# Tuning a helical minibinder against a ferritin-like protein

The target is a ferritin-like domain-containing protein, and the binder is a 63-residue minibinder. Every structure and binding outcome here is a computed prediction, with nothing measured in an assay.

Target sequence: MANDAMRELYVAELRDLYNAETQLTKALPKMAKAASNSELRQAFEEHLRQTSEQVSRLEQIFEMLEEKPTGKKCLGMEGLVKEGAETMKEDYEGSIMDAALIGAAQRVEHYEIAGYGTVREFAELLGEDEHVPLLEQTLEEEKETDEKLTQLAEQINVQAQEEAEGEEEGEGAEETPRRRASGNRSRRAA

Starting design: QSELDLLREAARALRRRMDETAFAFYREGSISKREYRQLMRILIRQYVEAVQRIAEEEKRLAQ

This is the structural model for those sequences.
Amino acid sequence: MANDAMRELYVAELRDLYNAETQLTKALPKMAKAASNSELRQAFEEHLRQTSEQVSRLEQIFEMLEEKPTGKKCLGMEGLVKEGAETMKEDYEGSIMDAALIGAAQRVEHYEIAGYGTVREFAELLGEDEHVPLLEQTLEEEKETDEKLTQLAEQINVQAQEEAEGEEEGEGAEETPRRRASGNRSRRAA
Amino acid sequence: QSELDLLREAARALRRRMDETAFAFYREGSISKREYRQLMRILIRQYVEAVQRIAEEEKRLAQ
């Protein structure tokens, strides 16, 4: 009775993650295209490949469970993906867009770290010994991606600050800066 | 409906605590593995019980 309910919840959580990965697979190419920093673009492209492997690992788990991976929509990821899409529509350029993309991506990674950590514990409590290493591999990949994004954010924030200081020192700035709150300056080394 | 609403809110709160606990361990490193395992075991059991109570109440109300 309790194990049956725990198993049902486990399957439901896995279905949620499967749908989340499917949504992320569609979002990552768009984020890569929007990125101006080449290392950030590469990080999104690499994570797309990892996400494909993560989907495959979930499919292996569903095969062992004899359950279908579909049938649930991840509302949490849907919200995160929509927020990322709204960010990409803004008139941000250069390092400001990159910083916004990193923020959106890290919220996704944190959501997935929590989700995979949860299902890994369900798997252990249910005695699903073959599922645990698959889920742990995905967890490690999500942690690594999040750490890489943190490193890139630090680099990009330094670049953004240096650009602002250079503009101030350049004495070319007028009394009133152009739209800053929702847009970046259109100056960038091509 | 009031009982079902309270059970659903409790289940959502437990789900959030489980997510926060996983994040604290795997990303922040702010709790130990032992603390993580102890807390998650408690939270998962409470969450499963809450979900079972919701399902039983829904079944009863559907009669």

The binder lays two helices across a helical face of the target. On binder helix 1, M18, D19, A22, F23 and Y26 cover a patch that includes target H110, I113, A114 and F122, while R15 and R27 form salt bridges with target E13 and D146. On binder helix 2, R37 pairs with target E121 and E124, and a mostly nonpolar stripe from M40 to V51 runs past target E121, F122 and L125 to A5, M6 and L9.

## Design 1: Y47L

Binder Y47, on helix 2, rests against target L9. For the binder carrying Y47L, the predicted association is favored over the starting design. The leucine keeps the L9 contact, and a smaller aliphatic side chain may fit this nonpolar spot more easily. Y47L is carried forward.

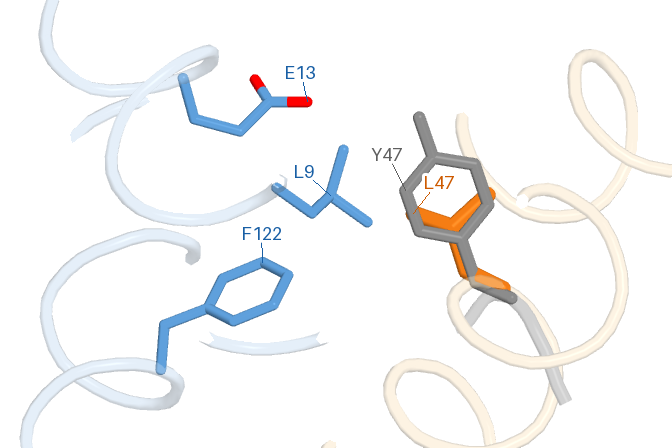
Y47L near target L9, E13 and F122, with the old side chain gray, the new one orange and target residues blue. The close-ups each come from a single predicted structure, whose polar contacts are dashed; the text goes by what most predictions agree on, which may be fewer bonds.

## Design 2: A22Y

Binder A22, on helix 1, lies against target A114. Carrying A22Y, the binder is greatly impaired in predicted binding relative to the running best. It has no reliable placement on the target, probably because a tyrosine ring cannot fit where the helices approach so closely.

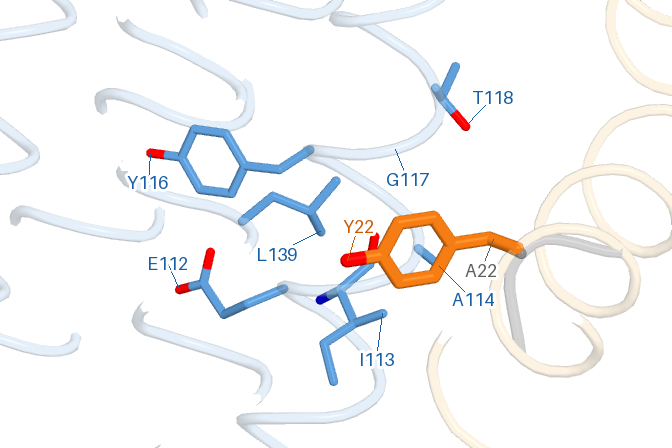
A22Y laid onto the earlier pose, near target I113, A114, G117 and T118.

## Design 3: D19T, F23P and R45S

Binder D19 touches target A114, F23 leans on target H110, and R45 grazes target M6 and L125. If the binder takes on these changes, its engagement will likely be severely impaired. No dependable complex emerges. Proline is a natural suspect because it disrupts helical hydrogen bonding, but its effect is not isolated.

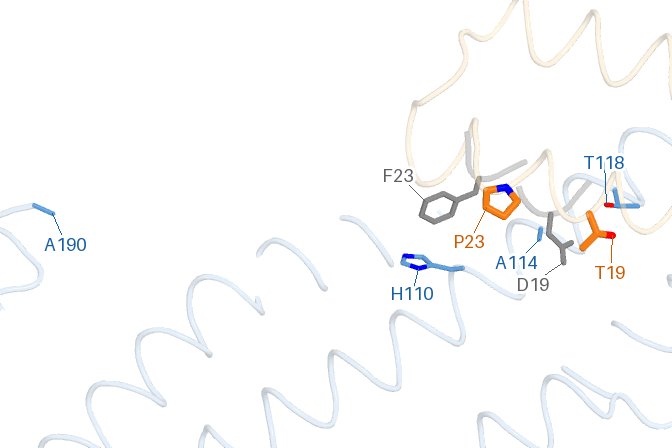
D19T and F23P near target H110, A114 and T118.

## Design 4: A22E and R37K

Binder A22 sits against target A114, while R37 bridges to target E121 and E124, close to the like-charged R120. If both changes are applied, binding is expected to go down sharply. The binder's position becomes uncertain. Lysine preserves the charge, so a crowded, partly buried glutamate at 22 is the likelier cause, though the two are tested together.

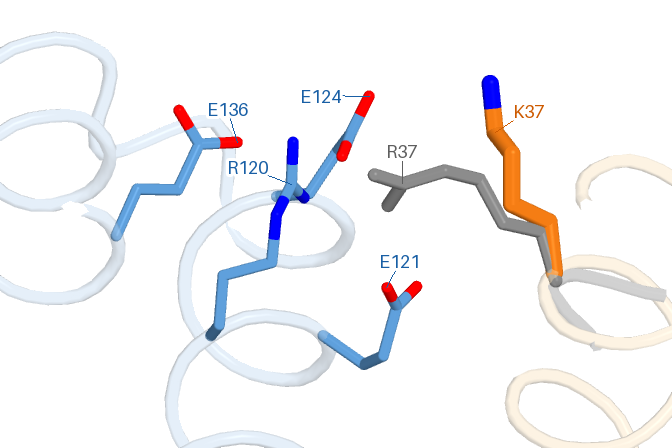
R37K laid onto the earlier pose, near target R120, E121 and E124.

## Design 5: Y26V

Binder Y26 reaches from helix 1 to target I113 and L139. Y26V greatly weakens predicted binding, leaving no trustworthy pose. Valine is probably too short to span these nonpolar residues, and its branching suits a helix less well.

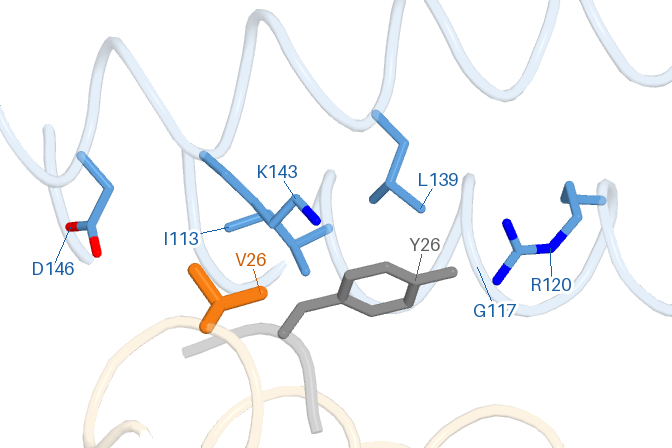
Y26V near target I113, G117, L139 and K143.

## Design 6: R15M, R37L and I44V

Binder R15 pairs with target E13, R37 pairs with target E121 and E124, and I44 nestles against target E121, F122 and L125. Relative to the running best, these changes weaken the modelled association by a wide margin. The binder finds no settled position. Lost positive charge and reduced nonpolar bulk could both contribute.

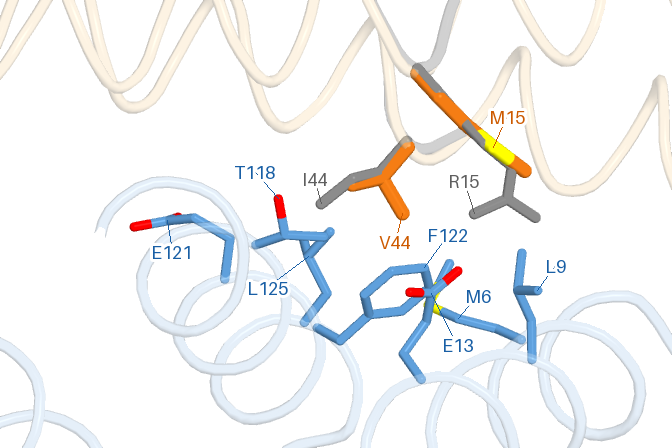
I44V and R15M laid onto the earlier pose, near target E13, E121, F122 and L125.

## Design 7: R27Q, R41K and V48F

Binder R27 hydrogen-bonds to target H110 and bridges to D146. On helix 2, R41 touches target L125, and V48 meets target A5 and M6. For this variant, the predicted association is strongly disfavored relative to the running best. Its docking is unresolved. Glutamine gives up a salt bridge and phenylalanine may crowd the target, but neither can be singled out.

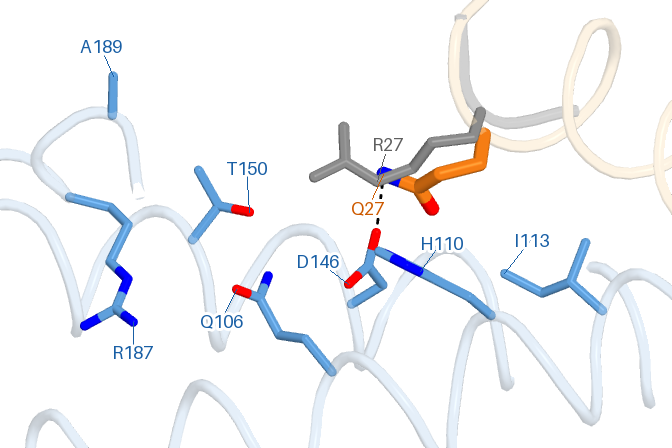
R27Q near target H110, D146 and T150.

## Design 8: R37H and L47I

Binder R37 pairs with target E121 and E124, and L47 touches target L9. Carrying R37H and L47I, the binder is heavily impaired in computed binding, with no credible pose. Histidine is short and mostly neutral, so it probably serves the glutamates poorly. Isoleucine's different branching may also matter.

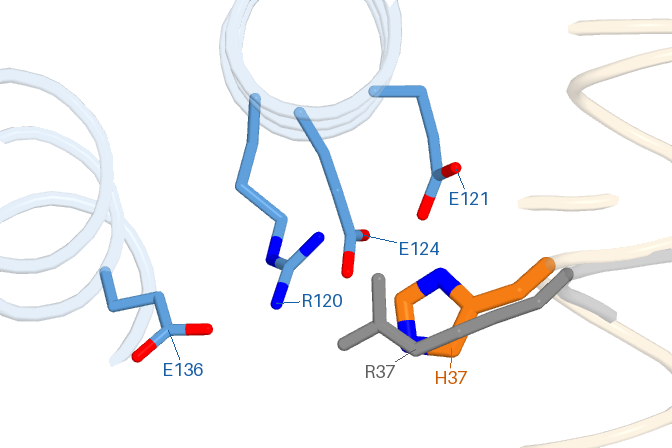
R37H near target R120, E121 and E124.

## Design 9: V48M

Binder V48 fits against target A5 and M6. If the binder takes on V48M, its engagement will likely be much impaired. The complex cannot be placed with confidence. Both side chains are nonpolar, which suggests that this spot favors valine's compact shape.

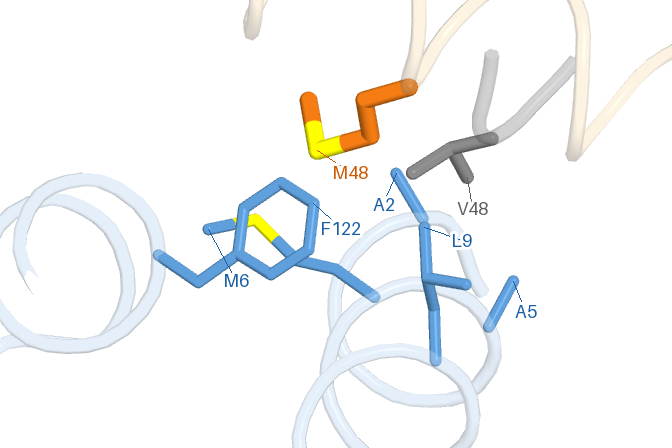
V48M near target A2, A5, M6 and L9.

## Design 10: R37E

Binder R37 lies along target E121 and forms salt bridges with it and E124. If R37E is applied, predicted binding drops steeply, and no clear pose remains. The reversed charge probably repels both glutamates, outweighing any attraction to target R120.

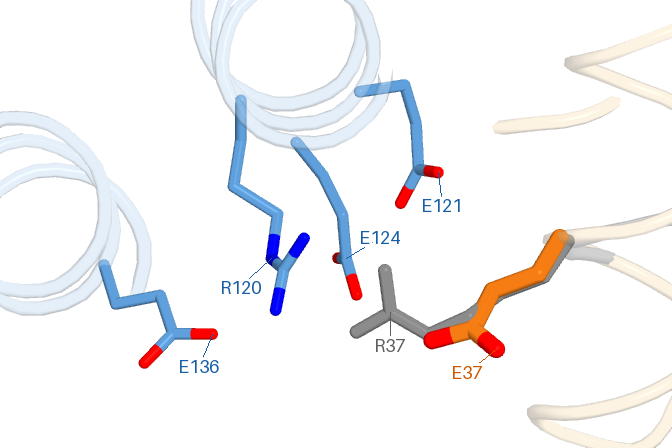
R37E laid onto the earlier pose, near target R120, E121 and E124.

## Design 11: F23K and R37E

Binder F23 rests on target H110, and R37 faces target E121 and E124. Together, F23K and R37E greatly weaken modelled binding. The placement is again unreliable. Since R37E has this effect alone, we learn only that F23K does not rescue it.

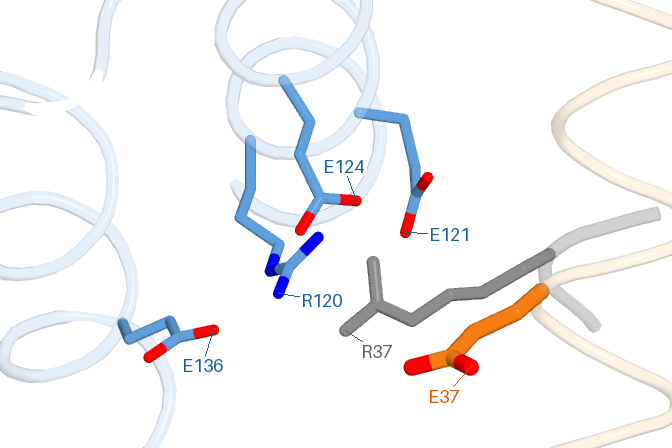
R37E beside target R120, E121, E124 and E136.

## Design 12: A55K

Binder A55, far along helix 2, makes no consistent contact with the target. Relative to the running best, A55K strengthens the predicted association. The lysine forms a salt bridge with target E8, which plausibly explains the gain, although binder R37 loses its packing against target E121. A55K is carried forward.

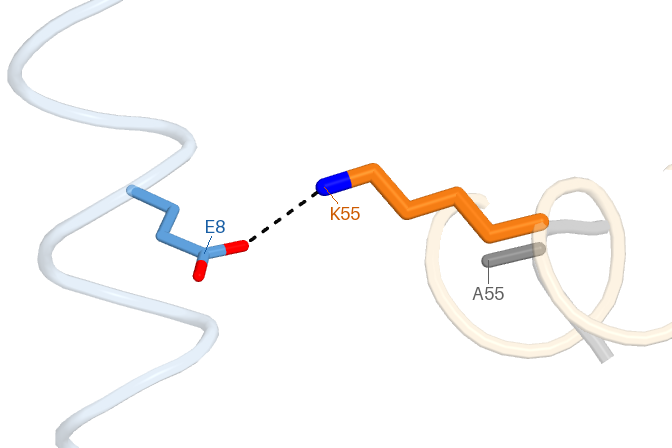
A55K near target E8.

## Design 13: M40Y, R45K and Q52M

Binder M40 lies against target T118 and E121, R45 brushes target M6 and L125, and Q52 touches target A5. For the binder carrying these changes, the computed association is heavily disfavored relative to the running best. No convincing arrangement appears. Tyrosine might bury its hydroxyl without a partner, but the contacts do not identify a cause.

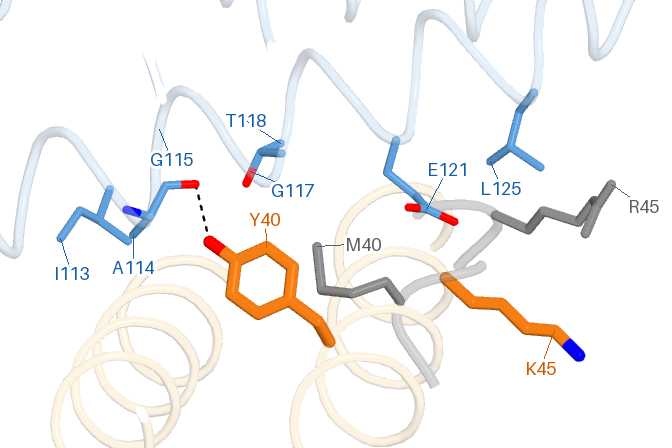
M40Y and R45K near target G117, T118, E121 and L125.

## Design 14: V48A and V51M

Binder V48 meets target A5 and M6, and V51 meets target L9. Carrying V48A and V51M, the binder is far weaker in predicted binding than the running best. Its pose is undetermined. Alanine may leave a gap while methionine crowds its neighbors, and either could be responsible.

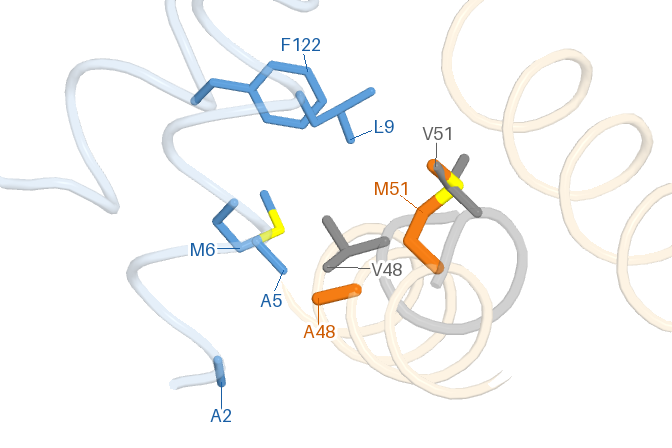
V48A and V51M near target A5, M6 and L9.

## Design 15: R41T, R45K and V48L

Binder R41 touches target L125, R45 skims target M6 and L125, and V48 contacts target A5 and M6. With these changes, engagement will likely be greatly impaired. The binder has no well-defined position. The result fits a need for valine's shape at 48, although shortening binder R41 could also hurt.

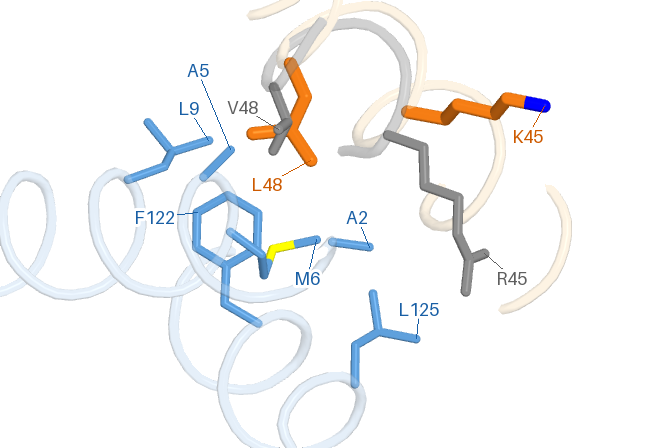
V48L and R45K near target A5, M6, L9 and L125.

## Design 16: A22S, R27W and M40F

Binder A22 touches target A114, R27 engages target H110 and D146, and M40 lies against target T118 and E121. If these changes are applied, predicted binding goes up.

Binder S22 stays small, extends its contacts to target G117 and T118, and hydrogen-bonds to T118, including its backbone. Binder W27 covers target H110 and I113, trading the D146 salt bridge for a hydrogen bond. Binder F40 additionally reaches target F122 and L125.

Elsewhere, binder M18 gains contact with target F122 and binder D19 hydrogen-bonds to target T118. Binder Y26 and I44 lose contact with target I113 and E121, respectively, and binder R15 nears the like-charged target K72. Broader packing and new hydrogen bonds probably help, but no single change can take the credit. All three are carried forward.

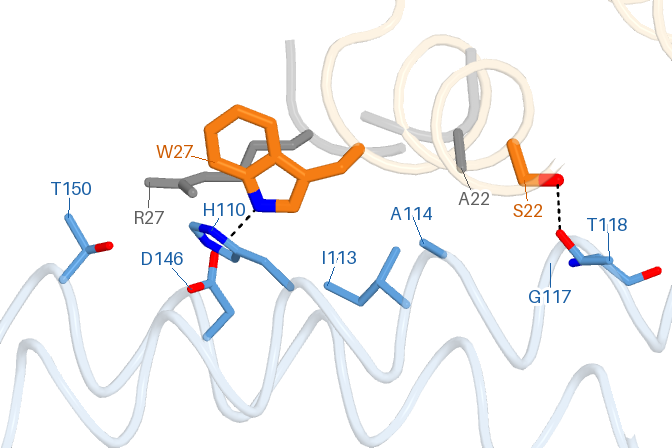
R27W and A22S near target H110, I113, A114, T118 and D146.

## Design 17: R37K and F40L

Binder R37 bridges to target E121 and E124, while F40 touches target T118, E121, F122 and L125. R37K and F40L together strengthen predicted binding.

The pose shifts. Binder K37 keeps the salt bridges and also lies against target E121, while L40 touches only E121. Binder Y26 now reaches target I113 and K143, and binder R41 bridges to target E121. Binder R15 moves away from target K72, and the contacts just gained by binder M18 and D19 disappear.

The smaller leucine may let the helices settle differently, though neither change is isolated. Lysine's acceptance here also points toward A22E as the problem in design 4. Both changes are carried forward.

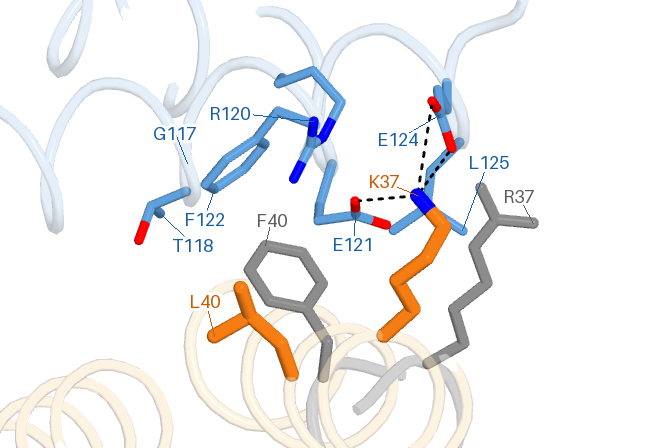
R37K and F40L near target T118, R120, E121, F122, E124 and L125.

## The overall best

Design 17 is the best, carrying A22S, R27W, R37K, F40L, Y47L and A55K. Its interface is confidently modelled, and its predicted binding is far better than that of the starting design.

Final design: QSELDLLREAARALRRRMDETSFAFYWEGSISKREYKQLLRILIRQLVEAVQRIKEEEKRLAQ

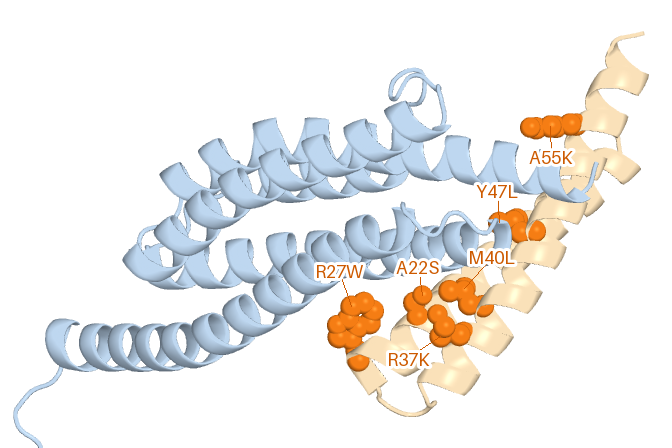
The final complex, with the target pale blue, the binder pale orange and side chains that differ from the start as orange spheres.

## What this target wants

The predictions favor positive binder residues opposite the target's glutamates: lysine or arginine at 37 for E121 and E124, and lysine at 55 for E8. Binder R15 and R41 follow the same pattern, though neither is changed alone.

On binder helix 1, they favor a small residue at 22 against target A114 and a large one, tyrosine, at 26 against target I113 and L139. Tryptophan at 27 suits target H110, I113 and D146, at least alongside its companion changes.

On binder helix 2, they favor a fitted nonpolar stripe. Binder L40 and I44 meet the target around E121, and L47, V48 and V51 cover the patch formed by target A5, M6 and L9. Every variant that replaces V48 fares much worse, although only methionine is tested alone.

The predictions argue against bulk at binder position 22, shortening 26, negative charge at 37 and reshaping 48. With less certainty, they also disfavor glutamate at 22 and proline within helix 1.